Target, an RRM domain-containing protein from Bilateria: MDKFLKRIKNNIQRKPFFQGIDDHIPEEAGGFVDSSVMPMNSPTRSSPHSQNSESVERFSRKVFVGGLPPDIDEDEITSSFRRFGPLVVDWPHKAESKSYFPPKGYAFLLFQDESSVQQLIEACITDEDKLYLCVSSPTIKDKPVQIRPWRLSDADFVLNASMPLDPRKTVFVGGVPRPLKAFELAMIMDRLYGGVCYAGIDTDPELKYPKGAGRVAFANQQSYIAAISARFVQLQHGDIDKRVEVKPYVLDDQMCDECQGQLCGGKFAPFFCANVTCLQYYCEQCWATIHSKTGREYHKPLVKEGADRPRAVPFRWC

Starting minibinder, 65 residues: FNQTFNLPGENADYAERVLDYAEKMSRKQIRKMLRRFIRHTRKHLKDQDSRDLLNFFEALLKEFQ

Modelled complex:
Amino acid sequence: MDKFLKRIKNNIQRKPFFQGIDDHIPEEAGGFVDSSVMPMNSPTRSSPHSQNSESVERFSRKVFVGGLPPDIDEDEITSSFRRFGPLVVDWPHKAESKSYFPPKGYAFLLFQDESSVQQLIEACITDEDKLYLCVSSPTIKDKPVQIRPWRLSDADFVLNASMPLDPRKTVFVGGVPRPLKAFELAMIMDRLYGGVCYAGIDTDPELKYPKGAGRVAFANQQSYIAAISARFVQLQHGDIDKRVEVKPYVLDDQMCDECQGQLCGGKFAPFFCANVTCLQYYCEQCWATIHSKTGREYHKPLVKEGADRPRAVPFRWC
Amino acid sequence: FNQTFNLPGENADYAERVLDYAEKMSRKQIRKMLRRFIRHTRKHLKDQDSRDLLNFFEALLKEFQ
């Protein structure tokens, strides 16, 4: 049996998809391993409960579930979690409906109420800082699956709350794995470049769930220039090992650094120059004046891309 | 079972997950699981990729009957 199945597995040839680059869209499943095909026993660790926390623990209504049996469908997933409250089940490309089963063995639970997420966490068994609950499919009974909630306070990490953040020293980090916390992003970037004063994980406005991107603010110009000059960083944490892009973070609500609005009728500056000799926001007139000078005429104006606005952060921009 | 199957990356991943679980399942469980996959794949047969996946599951089921 085992030799036969192994031979079959070796006979699967993957079709190359010449346009199948998914590195620009962060994977939803980062940081889990479907290692258990047949569960012998559930983890027997007690679940810790925070009874005396002074901080309000708040979770996204969206919860990751990994390690699902291959023949569990949407209705069976829903039934397994319905006791915690009303929910909808989702996974990437589900609306395209080429598969009735989660093709990568993971799904998302979208609860109606946050309290359902807290009840789910209380029902889980903790093993090595991971949460597990058993689910069953028609063919696989009592399979432990990993439950990964998102705590809202993990979206932001401030190293120095008294220090204003400078958007002229802030980078965008693309392709951030979903399980990575802002604290972890801050520690990785601080170890590599120093001078990190803030890290944030971008989240969607409705569910407050990670979107696969982040921001890092530096206290000094040297650290900022080093980060954008490298363009890429290796994010290594736990089961995560991914190369991600780092680039200037550009806002559309900054005043011109040259004229403070005096030459543009008080309008916000549309352009940012990431060149080390500038690192400033410019209105159209000041851009032209400053960048007509020898040595600056080839600088490229950066603009905010897309319609996404930065979320309100728990602290102030400068 | 000497046939080679060309599957897109997501379908190949899914096929390999099915085989990994099958290593620890009874023949009865394997047949039940595969019949369920075949039923769903036939219902949504739209292109060559889904036909190739169906052929894989059908060939695999034949080995367990």

The site had two parts. The target's N-terminal helix and strand offered nonpolar Phe4, Leu5, Ile8 and Ile12 beside basic Lys9, Arg14 and Lys15, and paired with the binder's short strand. A group of target loops, carrying Pro70, Asp71, Tyr100, Phe101 and Ile140, met the first two of the binder's three helices. All structures and effects described here are a structural model's predictions, plausible but untested.

The first design carried p.Arg17Gln, p.Lys43Met and p.Glu63Asp, and the modelled interface deteriorated sharply relative to the parent sequence, meaning the best binder so far. Binder Arg17 had hydrogen-bonded to the target's Leu68 backbone and Glu63 had touched target Phe4, while Lys43 had no regular partner. The variant could not be placed reliably, leaving the cause open.

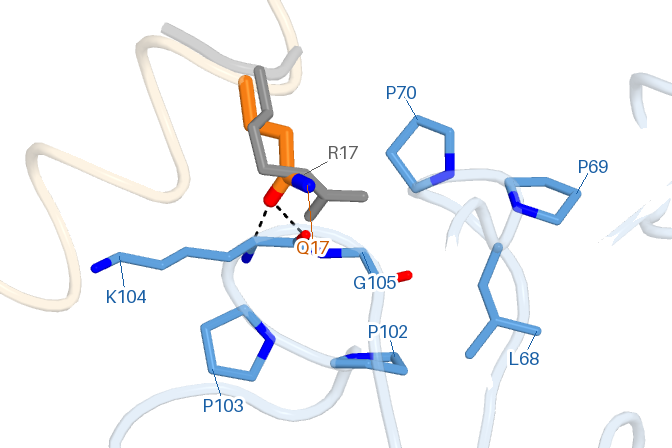
p.Arg17Gln near target Leu68, Pro70 and Lys104, with the old side chain gray, the new one orange and target residues blue. In every panel, a dashed line is a polar contact in that particular model; the text goes by what most predictions agree on, which may be fewer bonds.

With p.Lys32Ile, p.Phe37Gln and p.Glu63Lys, the design was inferior by the score. Its position on the target was uncertain. Binder Phe37 had lain against target Pro70, Asp71 and Phe101, a partly nonpolar surface that may have suited an amide poorly.

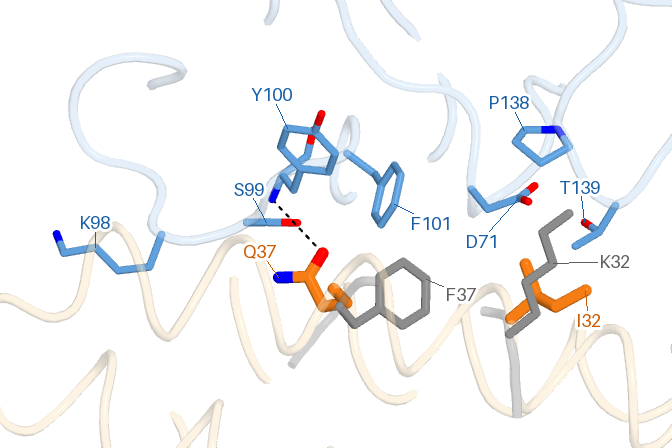
p.Phe37Gln and p.Lys32Ile near target Asp71, Phe101 and Thr139.

The mutations p.Thr4Ile, p.Tyr21Trp and p.Phe37Ile greatly improved the modelled interface. In the binder's first helix, Trp21 kept tyrosine's contacts with target Pro70, Ile140 and Lys143 and added Leu68 and Pro69. Binder Ile4 reached target Asn11, while Ile37 retained only target Phe101. The broader indole ring plausibly helped, although its effect was not isolated. All three mutations entered the parent sequence.

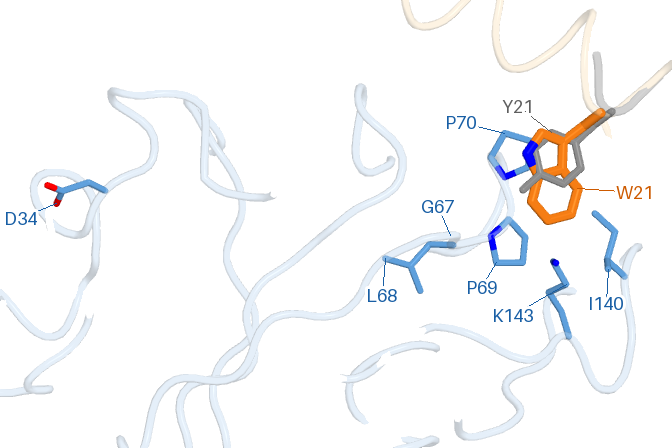
p.Tyr21Trp among target Leu68, Pro69, Pro70, Ile140 and Lys143.

Combining p.Asn6Gln, p.Arg36His and p.Phe56Tyr gave a design inferior by the score. From the binder's second helix, Arg36 had formed salt bridges with target Asp73 and Glu76. Shorter, mostly neutral histidine lost these, a likely cost, and binder Tyr56 lost contact with target Ile8.

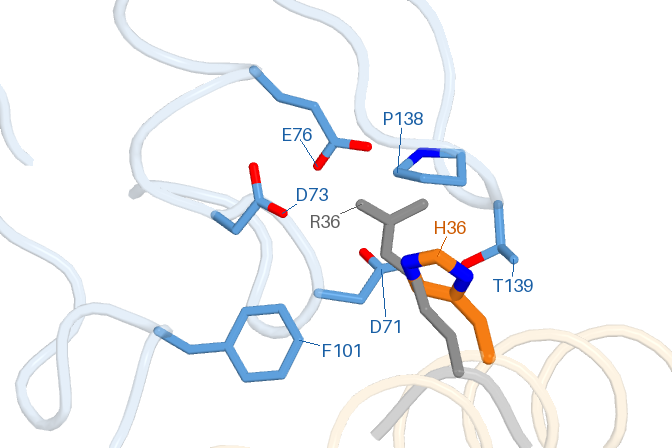
p.Arg36His beside target Asp71, Asp73 and Glu76.

After p.Tyr14Gln, p.Glu16Gln and p.Leu60Thr, the modelled interface deteriorated. Binder Tyr14 had hydrogen-bonded to the target's Pro70 backbone and nestled among its Pro70, Phe101 and Pro103 rings. Glutamine offered only a hydrogen bond to target Ser99, probably a poor exchange. Neutralizing binder Glu16 also removed a salt bridge to target Arg14.

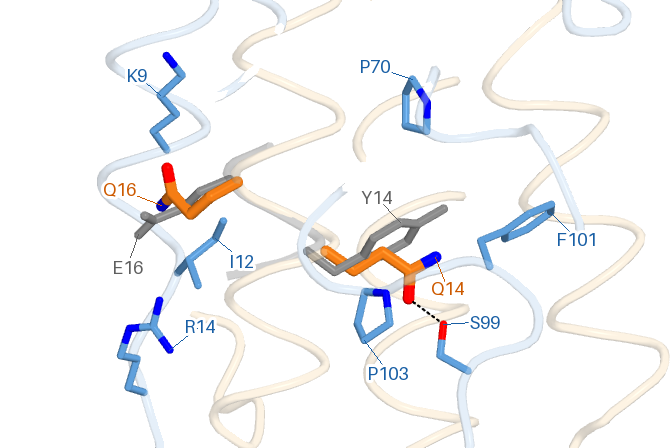
p.Tyr14Gln and p.Glu16Gln with target Arg14, Pro70, Ser99 and Phe101.

A design with p.Phe5Leu, p.Ala12Asp and p.Ala22Glu was far inferior by the score and had no dependable placement. Binder Phe5 had paired with the target strand through its backbone, which leucine could in principle also do. A new charge near target Leu5 may have mattered, but no contacts were available to check this.

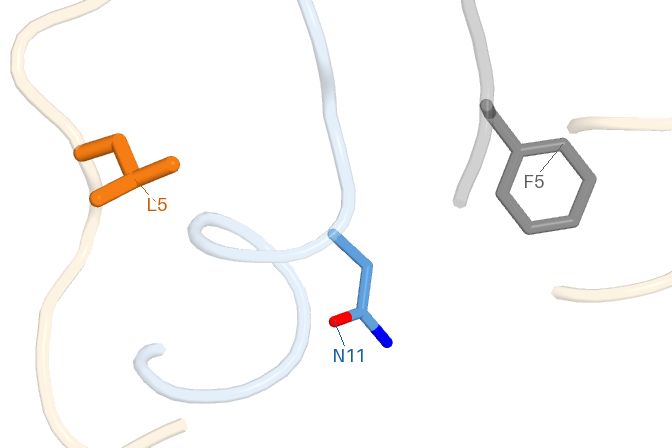
p.Phe5Leu near target Asn11, overlaid on the pose of the parent sequence.

Under p.Ala22Val, p.Gln29Val and p.Asp49Val, the modelled interface deteriorated. Valine could reproduce neither binder Gln29's hydrogen bond to the target's Thr139 backbone nor Asp49's salt bridge to target Lys15. Binder Val22 still only grazed target Leu5, apparently offering little compensation.

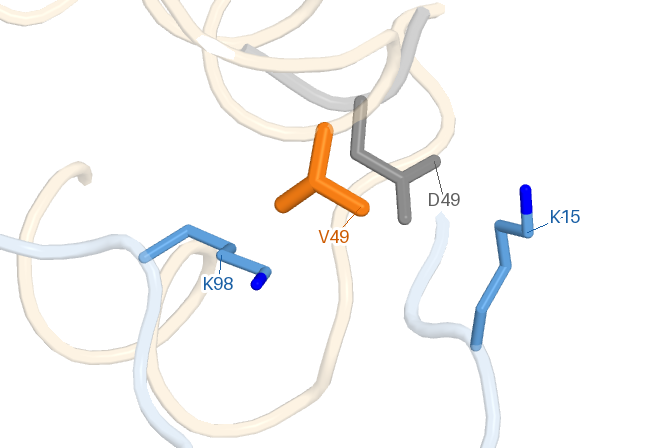
p.Asp49Val with target Lys15 and Lys98.

Next, p.Lys32Glu, p.Ile37Leu and p.Glu63Ala proved markedly inferior by the score. Binder Glu32 lost lysine's hydrogen bond to the target's Pro138 backbone, as expected of a side chain lacking a donor. Binder Leu37 and Ala63 kept their partners, while Tyr14 stopped packing against target Pro70. These changes did not clearly explain so large a drop.

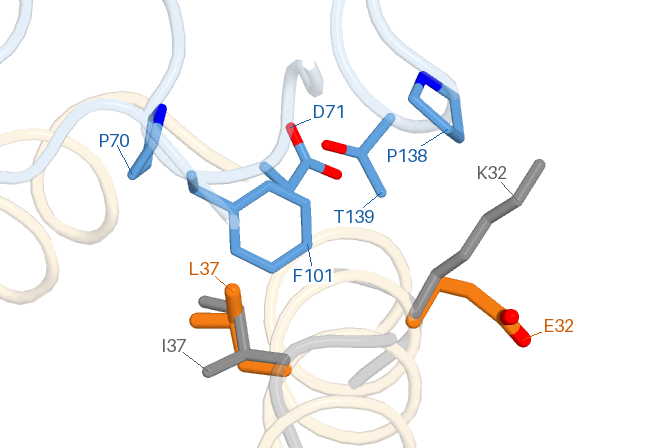
p.Ile37Leu and p.Lys32Glu near target Asp71, Phe101, Pro138 and Thr139.

With p.Gly9Ser, p.Glu10Asp and p.Asp20Asn in the first helix, the modelled interface deteriorated. Binder Ser9 added a hydrogen bond to target Arg14. However, the shorter Asp10 no longer rested on target Pro103, and Asn20 reduced a salt bridge with target Lys9 to a hydrogen bond, losses that may have outweighed the gain.

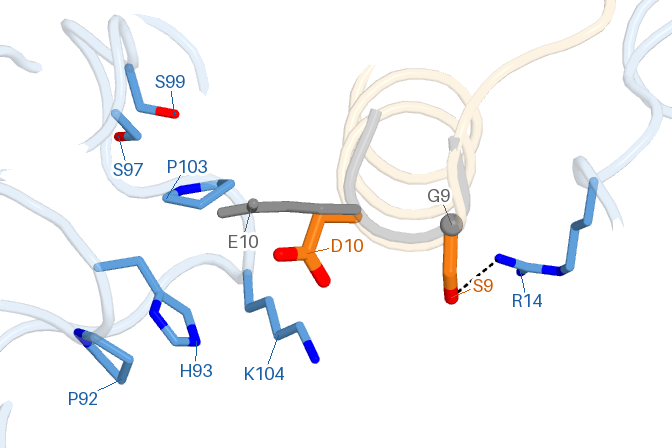
p.Glu10Asp and p.Gly9Ser near target Arg14, His93, Pro103 and Lys104.

The set p.Gly9Glu, p.Tyr14Val and p.Glu23Arg was inferior by the score. Binder Arg23 turned a like-charge encounter with target Asp2 into a salt bridge, while giving up one with target Lys9, and Glu9 paired with target Arg14. Binder Val14, however, touched only target Pro103, suggesting that new charge pairs could not replace the tyrosine.

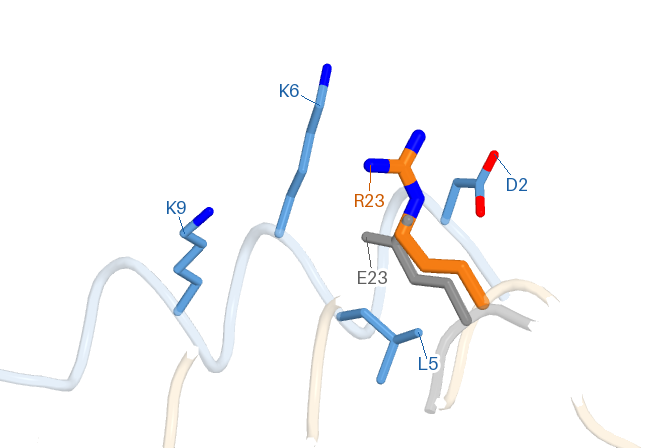
p.Glu23Arg beside target Asp2, Leu5 and Lys9.

When p.Asp13Trp and p.Ile30Glu were introduced, the modelled interface deteriorated. Binder Trp13 lay against target Arg14 without aspartate's salt bridge, and Glu30 lost isoleucine's contact with target Met1. Either loss could have contributed.

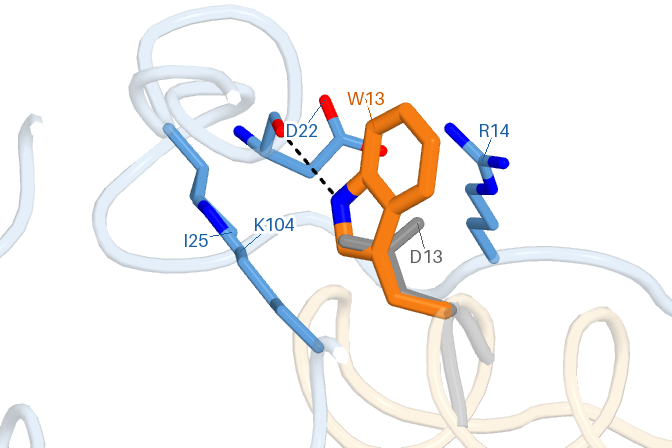
p.Asp13Trp near target Arg14 and Lys104.

The pair p.Arg17Met and p.Ala22Met was superior by the score. Binder Met17 gave up arginine's hydrogen bonds to the target backbone but stayed against target Pro70, Lys104 and Gly105. Binder Met22 settled onto target Leu5, which alanine had only brushed, so longer nonpolar reach was a plausible benefit. Both mutations joined the parent sequence.

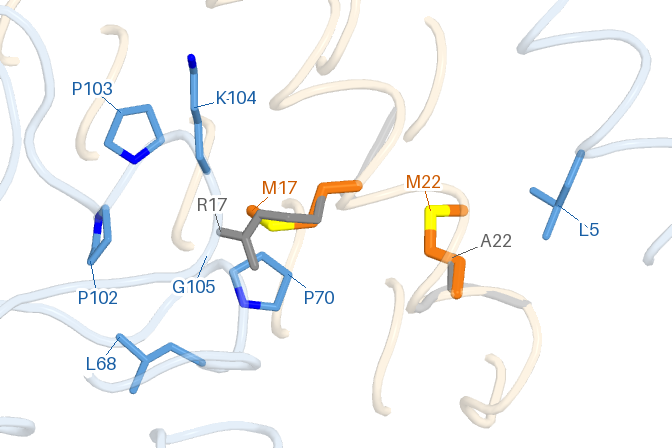
p.Arg17Met and p.Ala22Met with target Leu5, Pro70, Lys104 and Gly105.

Following p.Phe1Lys, p.Met22Thr and p.Met33Ala, the modelled interface deteriorated severely. Binder Lys1 lost the ring's contacts with target Phe4 and Ile8, Thr22 scarcely reached target Leu5, and Ala33 fell short of target Pro70. Thinner nonpolar packing across both parts of the site was the likely cause.

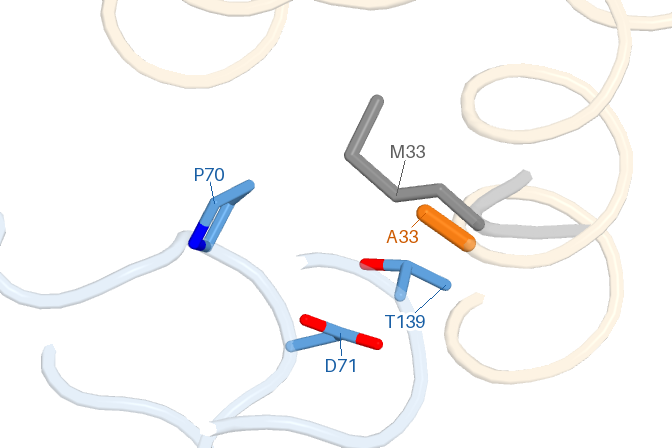
p.Met33Ala beside target Pro70, Asp71 and Thr139.

The design bearing p.Asp13Glu, p.Val18Ile and p.Leu60Ile was inferior by the score. All three kept their partners, and Glu13 added a salt bridge to target Lys104, so their own contacts did not explain the result. Elsewhere, binder Tyr14 and Met33 lost packing against target Pro70, hinting at a shifted fit.

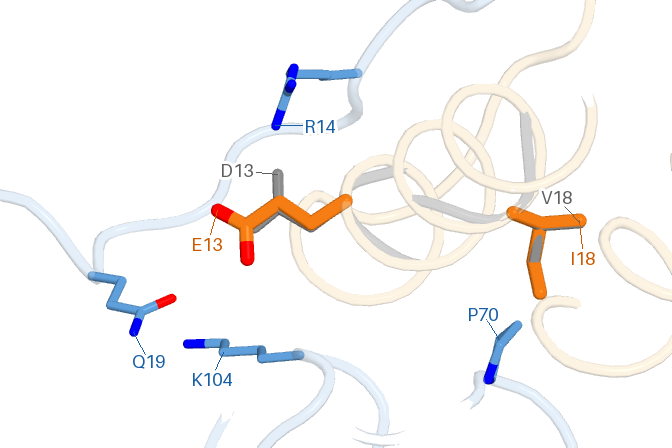
p.Asp13Glu and p.Val18Ile near target Arg14, Pro70 and Lys104.

With p.Phe1Met, p.His40Met and p.Phe57Leu, the modelled interface improved. Binder Met1 retained only target Ile8, Met40 lay against target Tyr100 and Phe101 as histidine had, and Leu57 made no lasting target contact. The benefit may have been indirect: binder Tyr14 gained a backbone hydrogen bond with target Pro103 and Arg36 a salt bridge with target Asp71, although hydrogen bonds to target Pro138 and Thr139 disappeared. This design became the parent sequence.

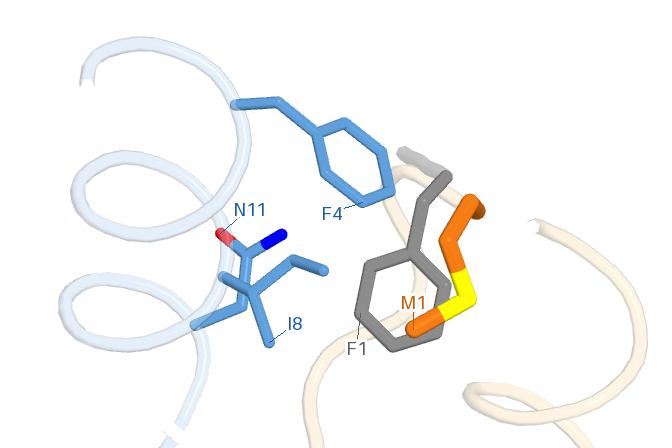
p.Phe1Met near target Phe4, Ile8 and Asn11.

Together, p.Asn2Leu, p.Tyr14Arg and p.Leu19His were much inferior by the score. No trustworthy complex emerged. Placing a charge where binder Tyr14 had met target Pro70 and Phe101, and a polar ring where Leu19 had met target Ile8, may have disrupted both patches.

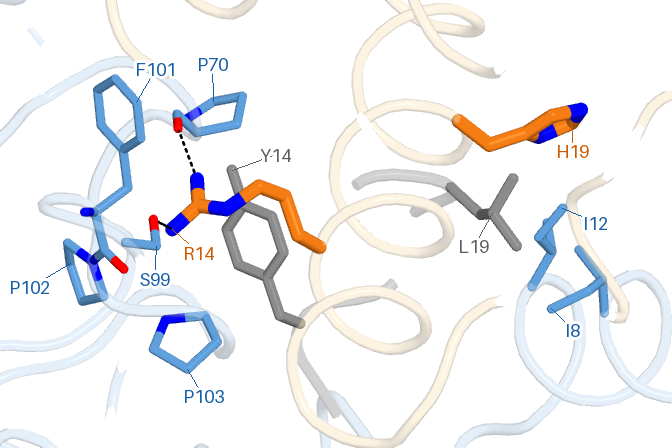
p.Tyr14Arg and p.Leu19His with target Ile8, Pro70, Phe101 and Pro103.

The mutations p.Asn6Ile and p.Pro8Ser left the modelled interface essentially unchanged. Binder Ile6 still rested against target Lys15 while Ser8 only skimmed it, suggesting some tolerance at these positions. The parent sequence was retained.

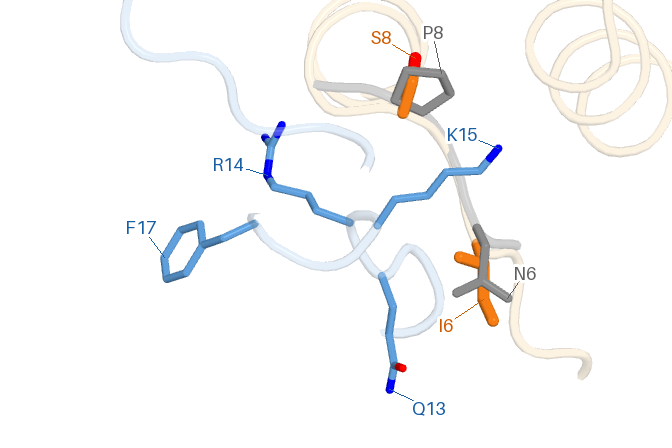
p.Asn6Ile and p.Pro8Ser beside target Gln13, Arg14 and Lys15.

The best design overall carried p.Phe1Met, p.Thr4Ile, p.Arg17Met, p.Tyr21Trp, p.Ala22Met, p.Phe37Ile, p.His40Met and p.Phe57Leu. It was far superior to the start by the score, and its interface was confidently predicted.

Final sequence: MNQIFNLPGENADYAEMVLDWMEKMSRKQIRKMLRRIIRMTRKHLKDQDSRDLLNFLEALLKEFQ

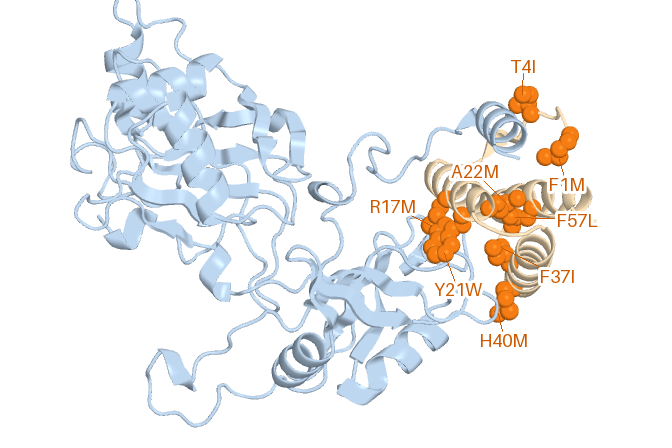
The final complex, with the target pale blue, the binder pale orange and side chains that differ from the start as orange spheres.

The predictions favored broad nonpolar coverage of the target's Pro70 and Phe101 loops: tyrosine at binder position 14, tryptophan at 21, methionines at 17, 33 and 40, and isoleucine at 37. Against the target's N-terminal helix they favored hydrophobic side chains at binder positions 1, 19, 22 and 56, with enough length at 22 to reach target Leu5. Around these patches, the preferred designs kept the strand pairing and complementary charges: binder Arg36 facing target Asp71, Asp73 and Glu76, and acids at binder positions 13, 16, 20, 49 and 52 facing target Lys9, Arg14 and Lys15. Designs that replaced binder Tyr14, removed those charges, or put small or polar residues into the nonpolar patches were disfavored, even when new salt bridges formed. Because mutations always came in groups, the preference at any single position remained an inference.